# Designing a minibinder against a Bacillales bis(5'-nucleosyl)-tetraphosphatase

A glutamate stands out on one helix of this target, its negative charge close to the oily side chains of a leucine and an isoleucine. It belongs to a mostly helical site on the symmetrical bis(5'-nucleosyl)-tetraphosphatase from Bacillales, here faced by an 84-residue minibinder.

Target sequence, possibly one domain of the enzyme: MVREKILEAVTQAMPSNRVVHTLGVEETAISLSKNFALNLEDVQAAALLHDIVKFEDKNWLKQQILDNYLPTDLLEFHVELWHSHVGAVVAKEQFGITDETVLNAIRFHTTGRDGMSALEKVIYVADLLEPNRQFPGVDFLREQVNKDFHKGFEECVVHSLSYLIKKRVPIYPDSLACYNDVVKGRKREE

Starting binder: QKRTELAKEVVAYYQRRARKFKKNGISFEDLKHFAQYFRSLRRLIRKYRREEDDEERREKLRRFLAEIREALEEIREVYRRQQQ

The predicted pose of the binder on its target:
């Protein structure tokens, strides 16, 4: 899919400030991808499409989870987790994205998971740290990622999980698996 | 009107990025990527302008194109000064 067609669809799928967020994610992901041997078009596709269905109707998202045999336990969690899984379906069906590496970067961008690929990590970090994000600690995380991507990624995962715990919201198993993977790696490096 | 609001938001984004680079400097790699995004955005806004029937909104879109170009020129100037 040509980038221009994806961008046009993005501009129609979300409010203007979320299009700007999406452009920020693309910019950040490309910058972070310098740390890896990643295909530019893959990075652009994953970044631009990561929120493609975020602003769709909740009932429509639920129906997509059921119709496409996505994990139905998602329905027991906050709707903010649904869009990433449905977004991967839309990326495949409407945009012709067949590379599972790209689809998984969309699918797991909200929660992370155990054993994330380089592209998955890049999109996860870019979504959290793109230039328009403003929250306590964001500049520290940006600094850590710029200093050492892998350690910065770990700090991002810890930050995201800590936020969910403080908000007392249910934590989807993939988010816990992501955190456990990260902290097991830290102990081995000691 | 949605298209005009989008163009406004994107201009503001690039103006914020330009101000940050003016303060902190910019690498060649970041300049290259920023120029690529500028060209892509310019094409999109030009398309919006071609498709816009309302004269006021067409003129507003033209002004936004000029503002985006100015922001990119500022970033290029920052890079050039760093090379001296």
């Amino acid at each position: 899919m040509v980038r221009e067609k994806i961008l046009e669809a993005v501009t129609q799928a979300m409010p203007s400030n979320r299009v700007v967020h999406t452009l920020g994610v693309e910019e950040t992901a490309i910058s972070l991808s310098k740390n890896f041997a990643l295909n530019l078009e893959d990075v652009q596709a994953a970044a631009l499409l990561h929120d493609i269905v975020k602003f769709e109707d909740k009932n429509w998202l639920k129906q997509q989870i059921l119709d496409n045999y996505l994990p139905t336990d998602l329905l027991e969690f906050h709707v903010e987790l649904w869009h990433s899984h449905v977004g991967a379906v839309v990326a495949k069906e409407q945009f012709g994205i067949t590379d599972e590496t790209v689809l998984n970067a969309i699918r797991f961008h909200t929660t992370g998971r155990d054993g994330m690929s380089a592209l998955e990590k890049v999109i996860y970090v870019a979504d959290l740290l793109e230039p328009n994000r403003q929250f306590p600690g964001v500049d520290f995380l940006r600094e850590q990622v710029n200093k050492d991507f892998h350690k910065g990624f770990e700090e991002c995962v810890v930050h995201s999980l800590s936020y969910l715990i403080k908000k007392r919201v249910p934590i989807y198993p993939d988010s816990l698996a992501c955190y456990n993977d990260v902290v097991k790696g830290r102990k081995r490096e000691e | 009107q949605k298209r005009t609001e989008l163009a406004k938001e994107v201009v503001a984004y690039y103006q914020r990025r330009a101000r940050k680079f003016k303060k902190n400097g910019i690498s060649f790699e970041d300049l290259k990527h920023f120029a690529q995004y500028f060209r892509s955005l310019r094409r999109l806004i030009r398309k919006y302008r071609r498709e816009e029937d309302d004269e006021e909104r067409r003129e507003k879109l033209r002004r936004f194109l000029a503002e985006i170009r100015e922001a990119l020129e500022e970033i290029r100037e920052v890079y050039r000064r760093q090379q001296q």

Nothing here is measured in a laboratory: every structure is computed, and each effect is judged from the predicted interface.

That glutamate is the target's Glu27, met by the binder's Tyr13 and Arg17 from helix 1 and Phe34 from helix 2. Each step makes several substitutions in the binder and is compared with the parent sequence, the best design up to that point.

## p.Leu6Met + p.Arg16Tyr + p.Ser40Thr + p.Lys47Ser

What happens when both helices change at once?

Prediction: The variant ranks far worse. In the parent sequence, Leu6 rests on target Thr11, Ser16 and Val19, while Arg16 and Ser40 hydrogen-bond to target Asn132 and Arg3, respectively. Lys47 forms a salt bridge with target Glu8, which a short, neutral serine cannot reproduce. The variant has no reliable placement, so its contacts are unknown.

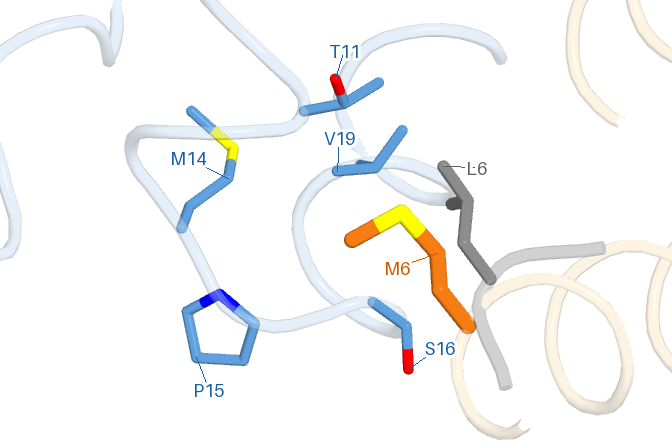
Binder p.Leu6Met near target Thr11, Ser16 and Val19, with the old side chain gray, the new one orange and target residues blue. In every panel, a dashed line is a polar contact in that particular model; some don't hold up in repeat predictions, and the text doesn't count them.

## p.Glu5Asp + p.His33Asn + p.Leu44Ile

How do three modest changes of shape fare?

Prediction: The calculation disfavors them. Binder Glu5 only grazes target Ser16, but on helix 2, His33 lies against target Ile30 and Leu44 against target Leu7. Isoleucine branches closer to the backbone and may fit there less well, although the variant's position is too uncertain to tell.

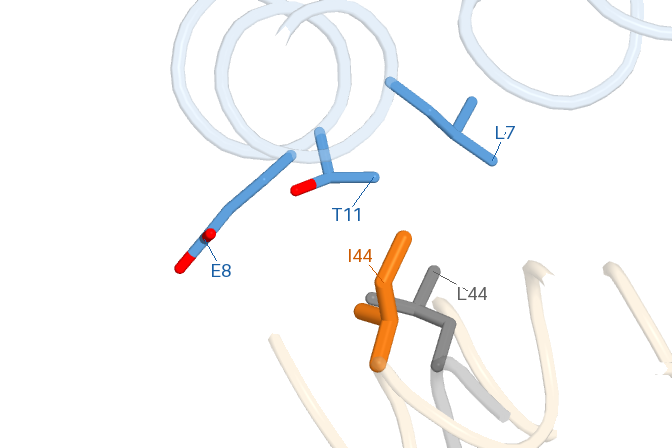
Binder p.Leu44Ile beside target Leu7, Glu8 and Thr11.

## p.His33Asp + p.Tyr37Ala + p.Leu44Phe

What follows from resizing three side chains along helix 2?

Prediction: This step ranks far worse. Alanine removes the binder ring that leans on target Glu26, aspartate puts negative charge near target Glu26 and Glu27, and phenylalanine adds bulk by target Leu7. Any of these could matter, and no dependable complex emerges to separate them.

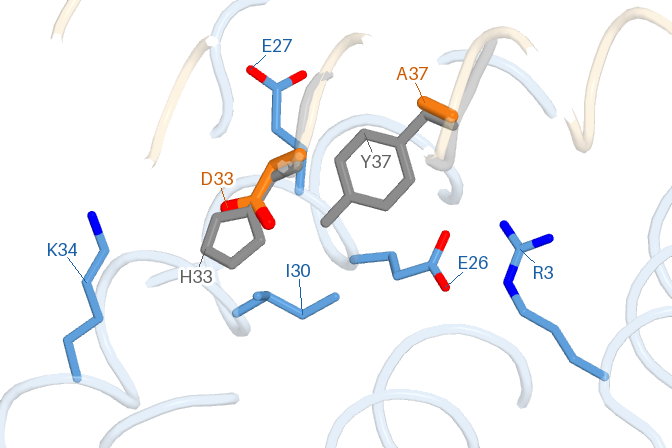
Binder p.Tyr37Ala and p.His33Asp overlaid on the parent's pose, near target Glu26, Glu27 and Ile30.

## p.Lys2Glu + p.Glu5Ile + p.Leu6Gln

How does the start of helix 1 respond to a change in polarity?

Prediction: The result is strongly disfavored. Binder Lys2 and Glu5 only brush the target, whereas Leu6 sits against target Thr11, Ser16 and Val19. A polar glutamine plausibly suits that partly oily patch less well, but the model cannot place the variant with confidence.

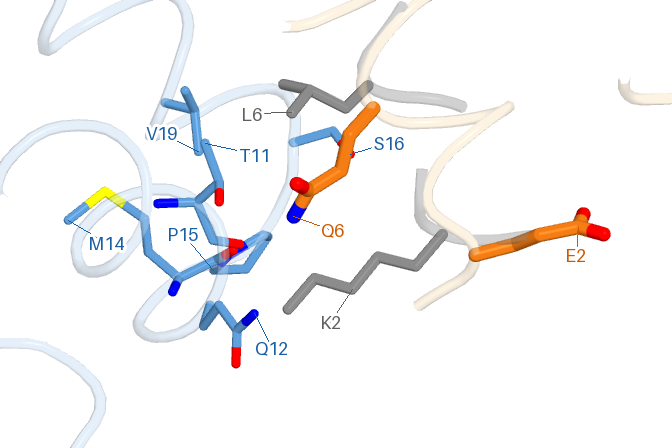
Binder p.Leu6Gln and p.Lys2Glu overlaid on the parent's pose, near target Thr11, Gln12, Ser16 and Val19.

## p.Leu6Met + p.Asp30His + p.His33Glu + p.Gln36Tyr

What if methionine at position 6 accompanies a reworked helix 2?

Prediction: The variant ranks worse, with an uncertain docking position. It gives up the aspartate that pairs with target Lys34 and replaces the histidine on target Ile30 with an acid, close to the target's own glutamates. Binder Gln36 has only a glancing contact with target Leu40 to lose. Methionine's own effect remains unresolved.

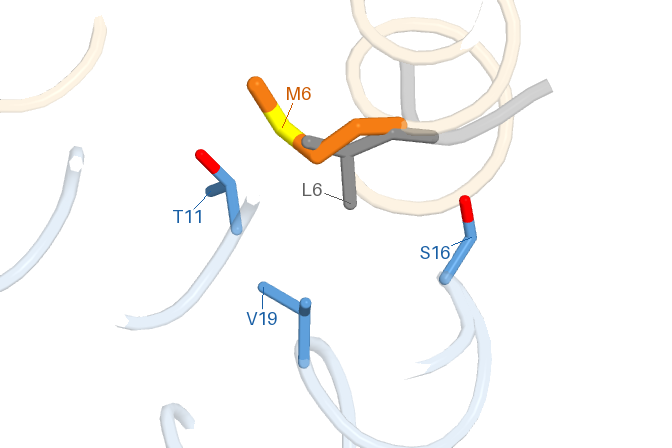
Binder p.Leu6Met with target Thr11, Ser16 and Val19.

## p.Glu5Ile + p.Leu6Val + p.Tyr13His + p.Tyr48Leu

What comes of exchanging two tyrosines and their neighbors at the interface?

Prediction: The calculation strongly disfavors this set and finds no convincing arrangement. Binder Tyr13 lies on target Val20 and Asn132 and hydrogen-bonds to Glu27, a span histidine may not cover. Valine shortens the binder's reach toward target Val19, and leucine lacks the hydroxyl that Tyr48 offers target Thr11.

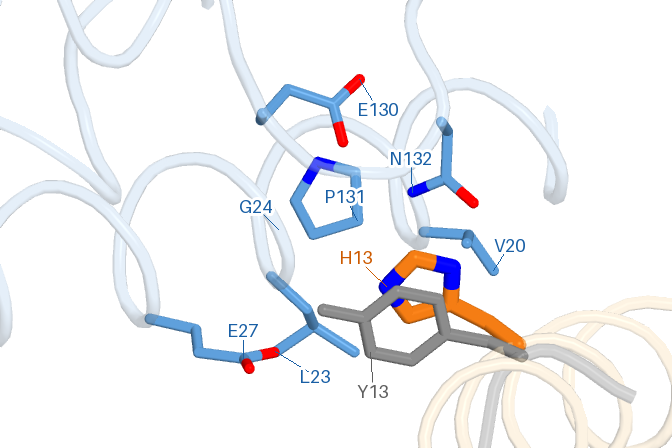
Binder p.Tyr13His overlaid on the parent's pose, among target Val20, Leu23, Glu27 and Asn132.

## p.Glu5Gly + p.Arg17Glu + p.Glu29Ser

What is the effect of reversing one charge and removing two others?

Prediction: The design ranks far worse. Binder Arg17 forms a salt bridge with target Glu27 and touches Pro131, so a glutamate there would set acid against acid. Binder Glu5 and Glu29 are peripheral, though glycine can weaken a helix. Without a trustworthy pose, repulsion is only an inference.

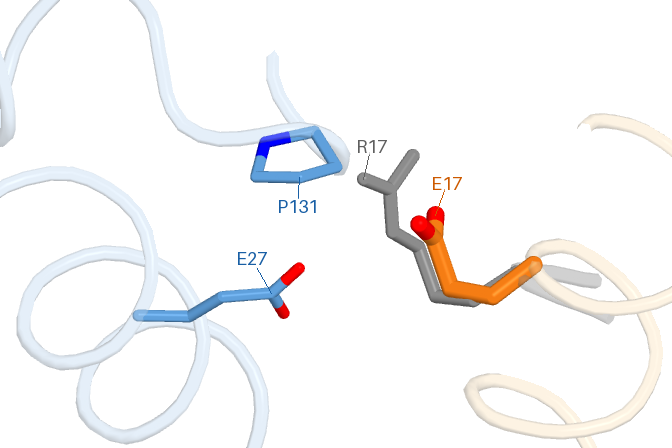
Binder p.Arg17Glu overlaid on the parent's pose, beside target Glu27 and Pro131.

## p.Glu9Asn + p.Ser40Phe + p.Tyr48His

How does a ring at position 40 fare alongside two polar replacements?

Prediction: The combination is heavily disfavored, and its placement is unreliable. Phenylalanine cannot keep the side-chain hydrogen bond from binder Ser40 to target Arg3, and it may crowd the target helix. The other substitutions alter the residues that touch target Ser16 and hydrogen-bond to target Thr11.

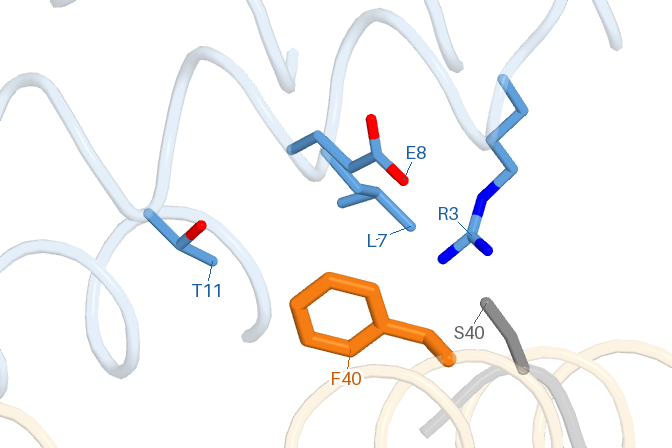
Binder p.Ser40Phe near target Arg3, Leu7 and Glu8.

## p.Lys2Tyr + p.Glu9Met + p.Tyr13Phe + p.Tyr37Arg

What happens with a less polar helix 1 and an arginine on helix 2?

Prediction: This variant ranks far below the parent sequence. Phenylalanine keeps the ring of binder Tyr13 but lacks the hydroxyl for target Glu27. Binder Arg37 could attract target Glu26, yet it also approaches the positive target Arg3. The model settles on no clear pose, leaving these effects and those at positions 2 and 9 entangled.

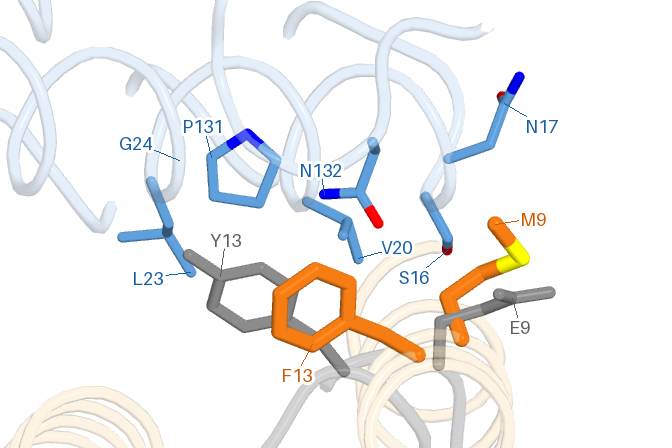
Binder p.Tyr13Phe and p.Glu9Met near target Ser16, Val20, Leu23 and Asn132.

## p.Arg17Tyr + p.Tyr37Glu + p.Lys47Tyr

What if two basic residues become tyrosines and a tyrosine becomes acidic?

Prediction: The calculation disfavors this by a wide margin. The binder gives up the positive charges that pair with target Glu27 and Glu8, and gains a negative one beside target Glu26. A charge mismatch is a reasonable guess, though no credible complex confirms it.

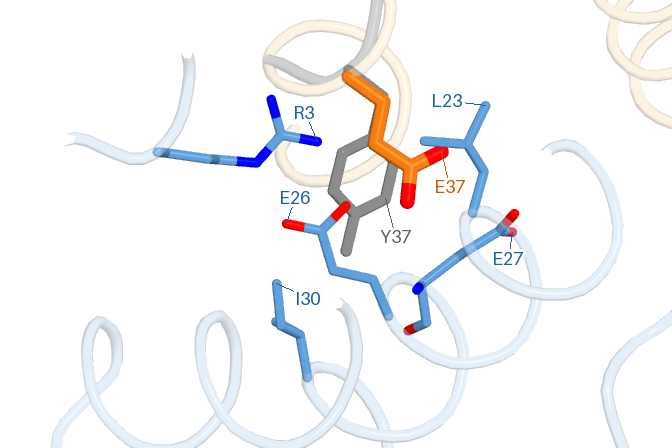
Binder p.Tyr37Glu overlaid on the parent's pose, near target Arg3, Leu23 and Glu26.

## p.Tyr37Asp + p.Lys47Leu + p.Tyr48Leu

How do an aspartate and two leucines on helix 2 compare?

Prediction: They rank far worse, with no secure placement. Leucines cannot supply the salt bridge to target Glu8 or the side-chain hydrogen bond to target Thr11. Aspartate, replacing the ring on target Glu26, may be repelled by it.

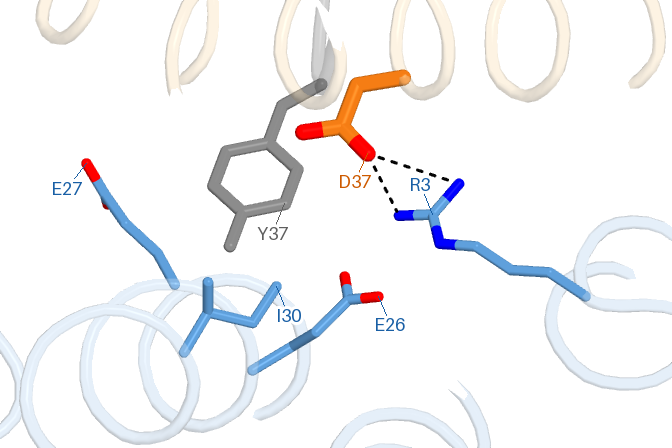
Binder p.Tyr37Asp near target Arg3, Glu26 and Glu27.

## p.Glu9Ala + p.Tyr37Thr + p.Lys47Arg

What results from two smaller side chains and an exchange of bases?

Prediction: The calculation strongly favors this variant, which becomes the parent sequence. Binder Ala9 still touches target Ser16, and Arg47 keeps the salt bridge to target Glu8. Thr37 trades the old ring's packing on target Glu26 for a hydrogen bond to target Arg3.

Nearby, binder His33 now touches target Glu26. Binder Tyr13 leaves target Asn132, settles on Leu23 and hydrogen-bonds to its backbone. Binder Val10 loses its packing on target Leu23, and Asp30 its bridge to target Lys34. A small, neutral hydroxyl side chain at 37 may allow a closer fit, but the gain belongs to the substitutions together.

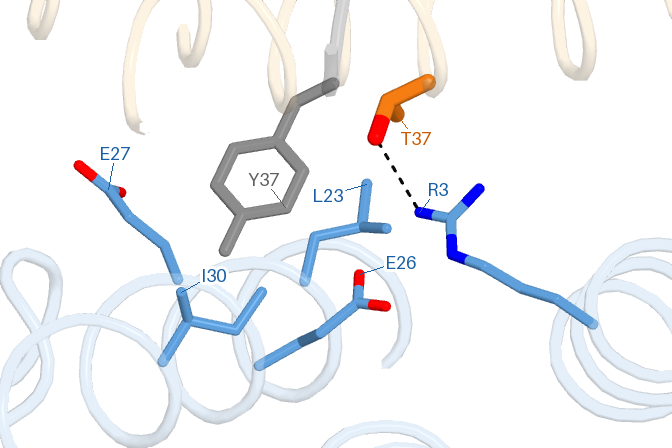
Binder p.Tyr37Thr among target Arg3, Leu23 and Glu26.

## p.Arg16Asn + p.Asp30Leu + p.His33Asn + p.Ser40Ala

What do these four substitutions do on the new background?

Prediction: The variant ranks better, and all four are carried forward. Binder Asp30 has no steady partner in the parent sequence, whereas Leu30 lies against target Glu27 and Ile30. Asn33, whose amide can both donate and accept hydrogen bonds, links to target Arg3, Glu26 and Gln44 while retaining histidine's packing on Glu26 and Ile30. Ala40 rests on target Glu4, to which serine had been hydrogen-bonded.

Binder Gln36 also gains target Arg3 and Gln44, and Thr37 reaches target Leu23. The binder's links from position 16 to target Asn132, Ala9 to Ser16 and Tyr48 to Thr11 disappear. Since p.His33Asn also appeared in a disfavored step, its value may depend on its surroundings.

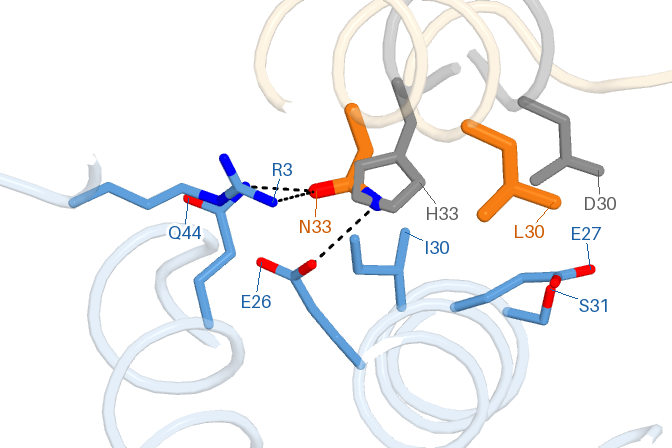
Binder p.His33Asn and p.Asp30Leu with target Arg3, Glu26, Glu27, Ile30 and Gln44.

## p.Val10Phe + p.Tyr13Leu + p.Asn33Thr + p.Leu44His

What happens when polar and oily groups are redistributed across both helices?

Prediction: The change is strongly disfavored. Binder Phe10 gains packing on target Val19 and Leu23, and His44 hydrogen-bonds to target Glu8 while leaving Thr11. However, Leu13 keeps only target Leu23 and Thr33 only target Ile30. The hydrogen bonds from both positions vanish, as does binder Leu6's backbone bond to target Ser16, and these losses probably outweigh the gains.

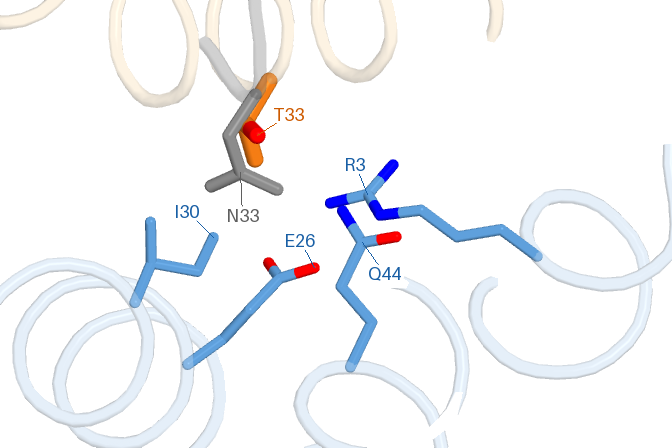
Binder p.Asn33Thr near target Arg3, Glu26, Ile30 and Gln44.

## p.Leu6Trp + p.Tyr13Arg + p.Glu29Gln

How do a tryptophan and an arginine on helix 1 fare with a neutral residue 29?

Prediction: The variant ranks far worse. Binder Arg13 forms a salt bridge with target Glu27 and keeps much of tyrosine's contact, while position 29 stays peripheral. Trp6, though, retains target Ser16 but loses Thr11 and Val19. The binder shifts, and its Asn33 lets go of target Gln44. Tryptophan may be too bulky here, but no variant tests it alone.

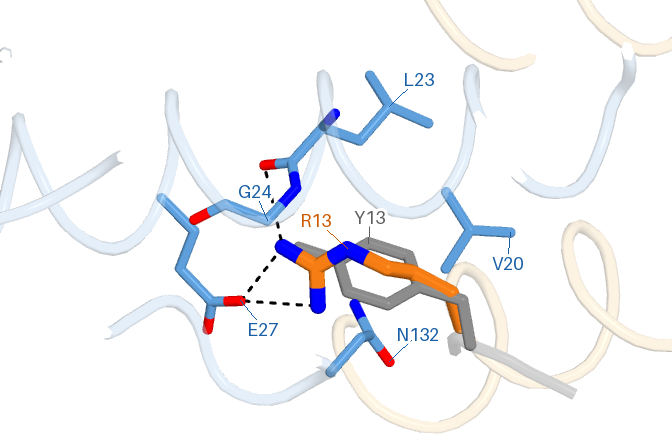
Binder p.Tyr13Arg among target Val20, Leu23 and Glu27.

## p.Leu30Gln + p.Asn33Gly + p.Phe34Met + p.Arg47Phe

What follows from replacing four contact residues on helix 2?

Prediction: The calculation heavily disfavors the set and cannot position it reliably. Glycine removes the amide that links target Arg3, Glu26 and Gln44, and phenylalanine cannot form a salt bridge with target Glu8. Glutamine and methionine also alter the binder's packing around target Glu27 and Ile30.

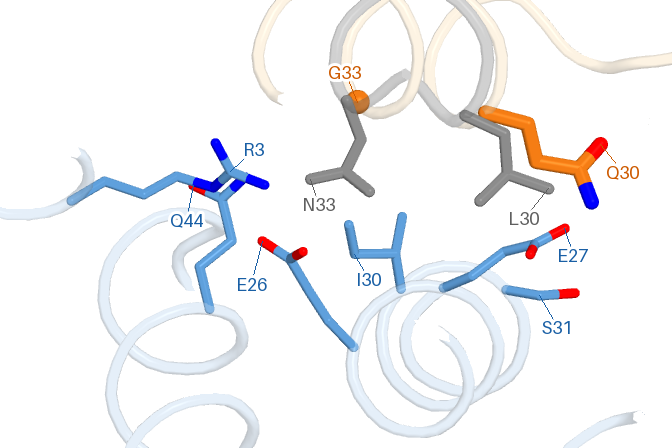
Binder p.Asn33Gly and p.Leu30Gln near target Arg3, Glu26, Glu27, Ile30 and Gln44.

## What the predictions favor

The best design carries p.Glu9Ala + p.Arg16Asn + p.Asp30Leu + p.His33Asn + p.Tyr37Thr + p.Ser40Ala + p.Lys47Arg. It ranks far better than the start and has a confidently predicted interface.

Final binder: QKRTELAKAVVAYYQNRARKFKKNGISFELLKNFAQTFRALRRLIRRYRREEDDEERREKLRRFLAEIREALEEIREVYRRQQQ

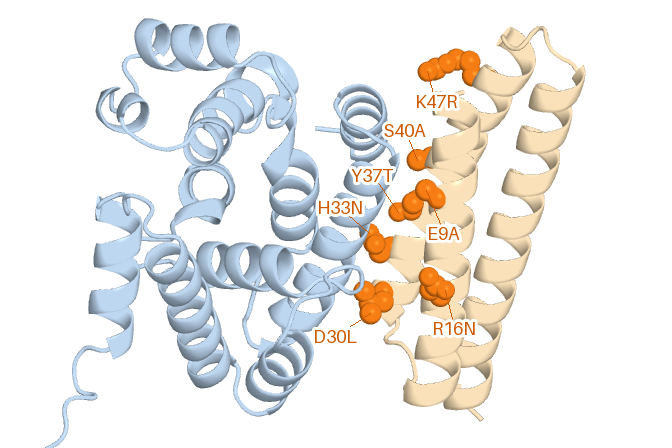
The whole final complex, with the target pale blue, the binder pale orange and side chains that differ from the start as orange spheres.

On helix 1, the predictions favor a medium-sized oily Leu6 against target Thr11, Ser16 and Val19. Tyr13 supplies a ring for target Val20, Leu23 and Gly24, plus hydrogen bonds to Glu27 and the Leu23 backbone. Arg17 answers the charge of target Glu27.

On helix 2, they favor hydrophobic Leu30 and Phe34 around target Glu27, with the leucine also reaching Ile30. Neutral, polar Asn33, Gln36 and Thr37 serve the cluster of target Arg3, Glu26 and Gln44. A small Ala40 fits against target Glu4, Leu41 covers target Leu7, and Leu44 lies on target Glu8 and Thr11. Arg43 and Arg47 pair with target Glu4 and Glu8, while the binder's loop residue Ser27 hydrogen-bonds to target Lys34.

Because substitutions always come in groups, the cautions are inferences. The predictions argue against acids at binder positions 17, 33 and 37, large rings at 6 and 40, replacing Tyr13, and losing the positive charge at 47.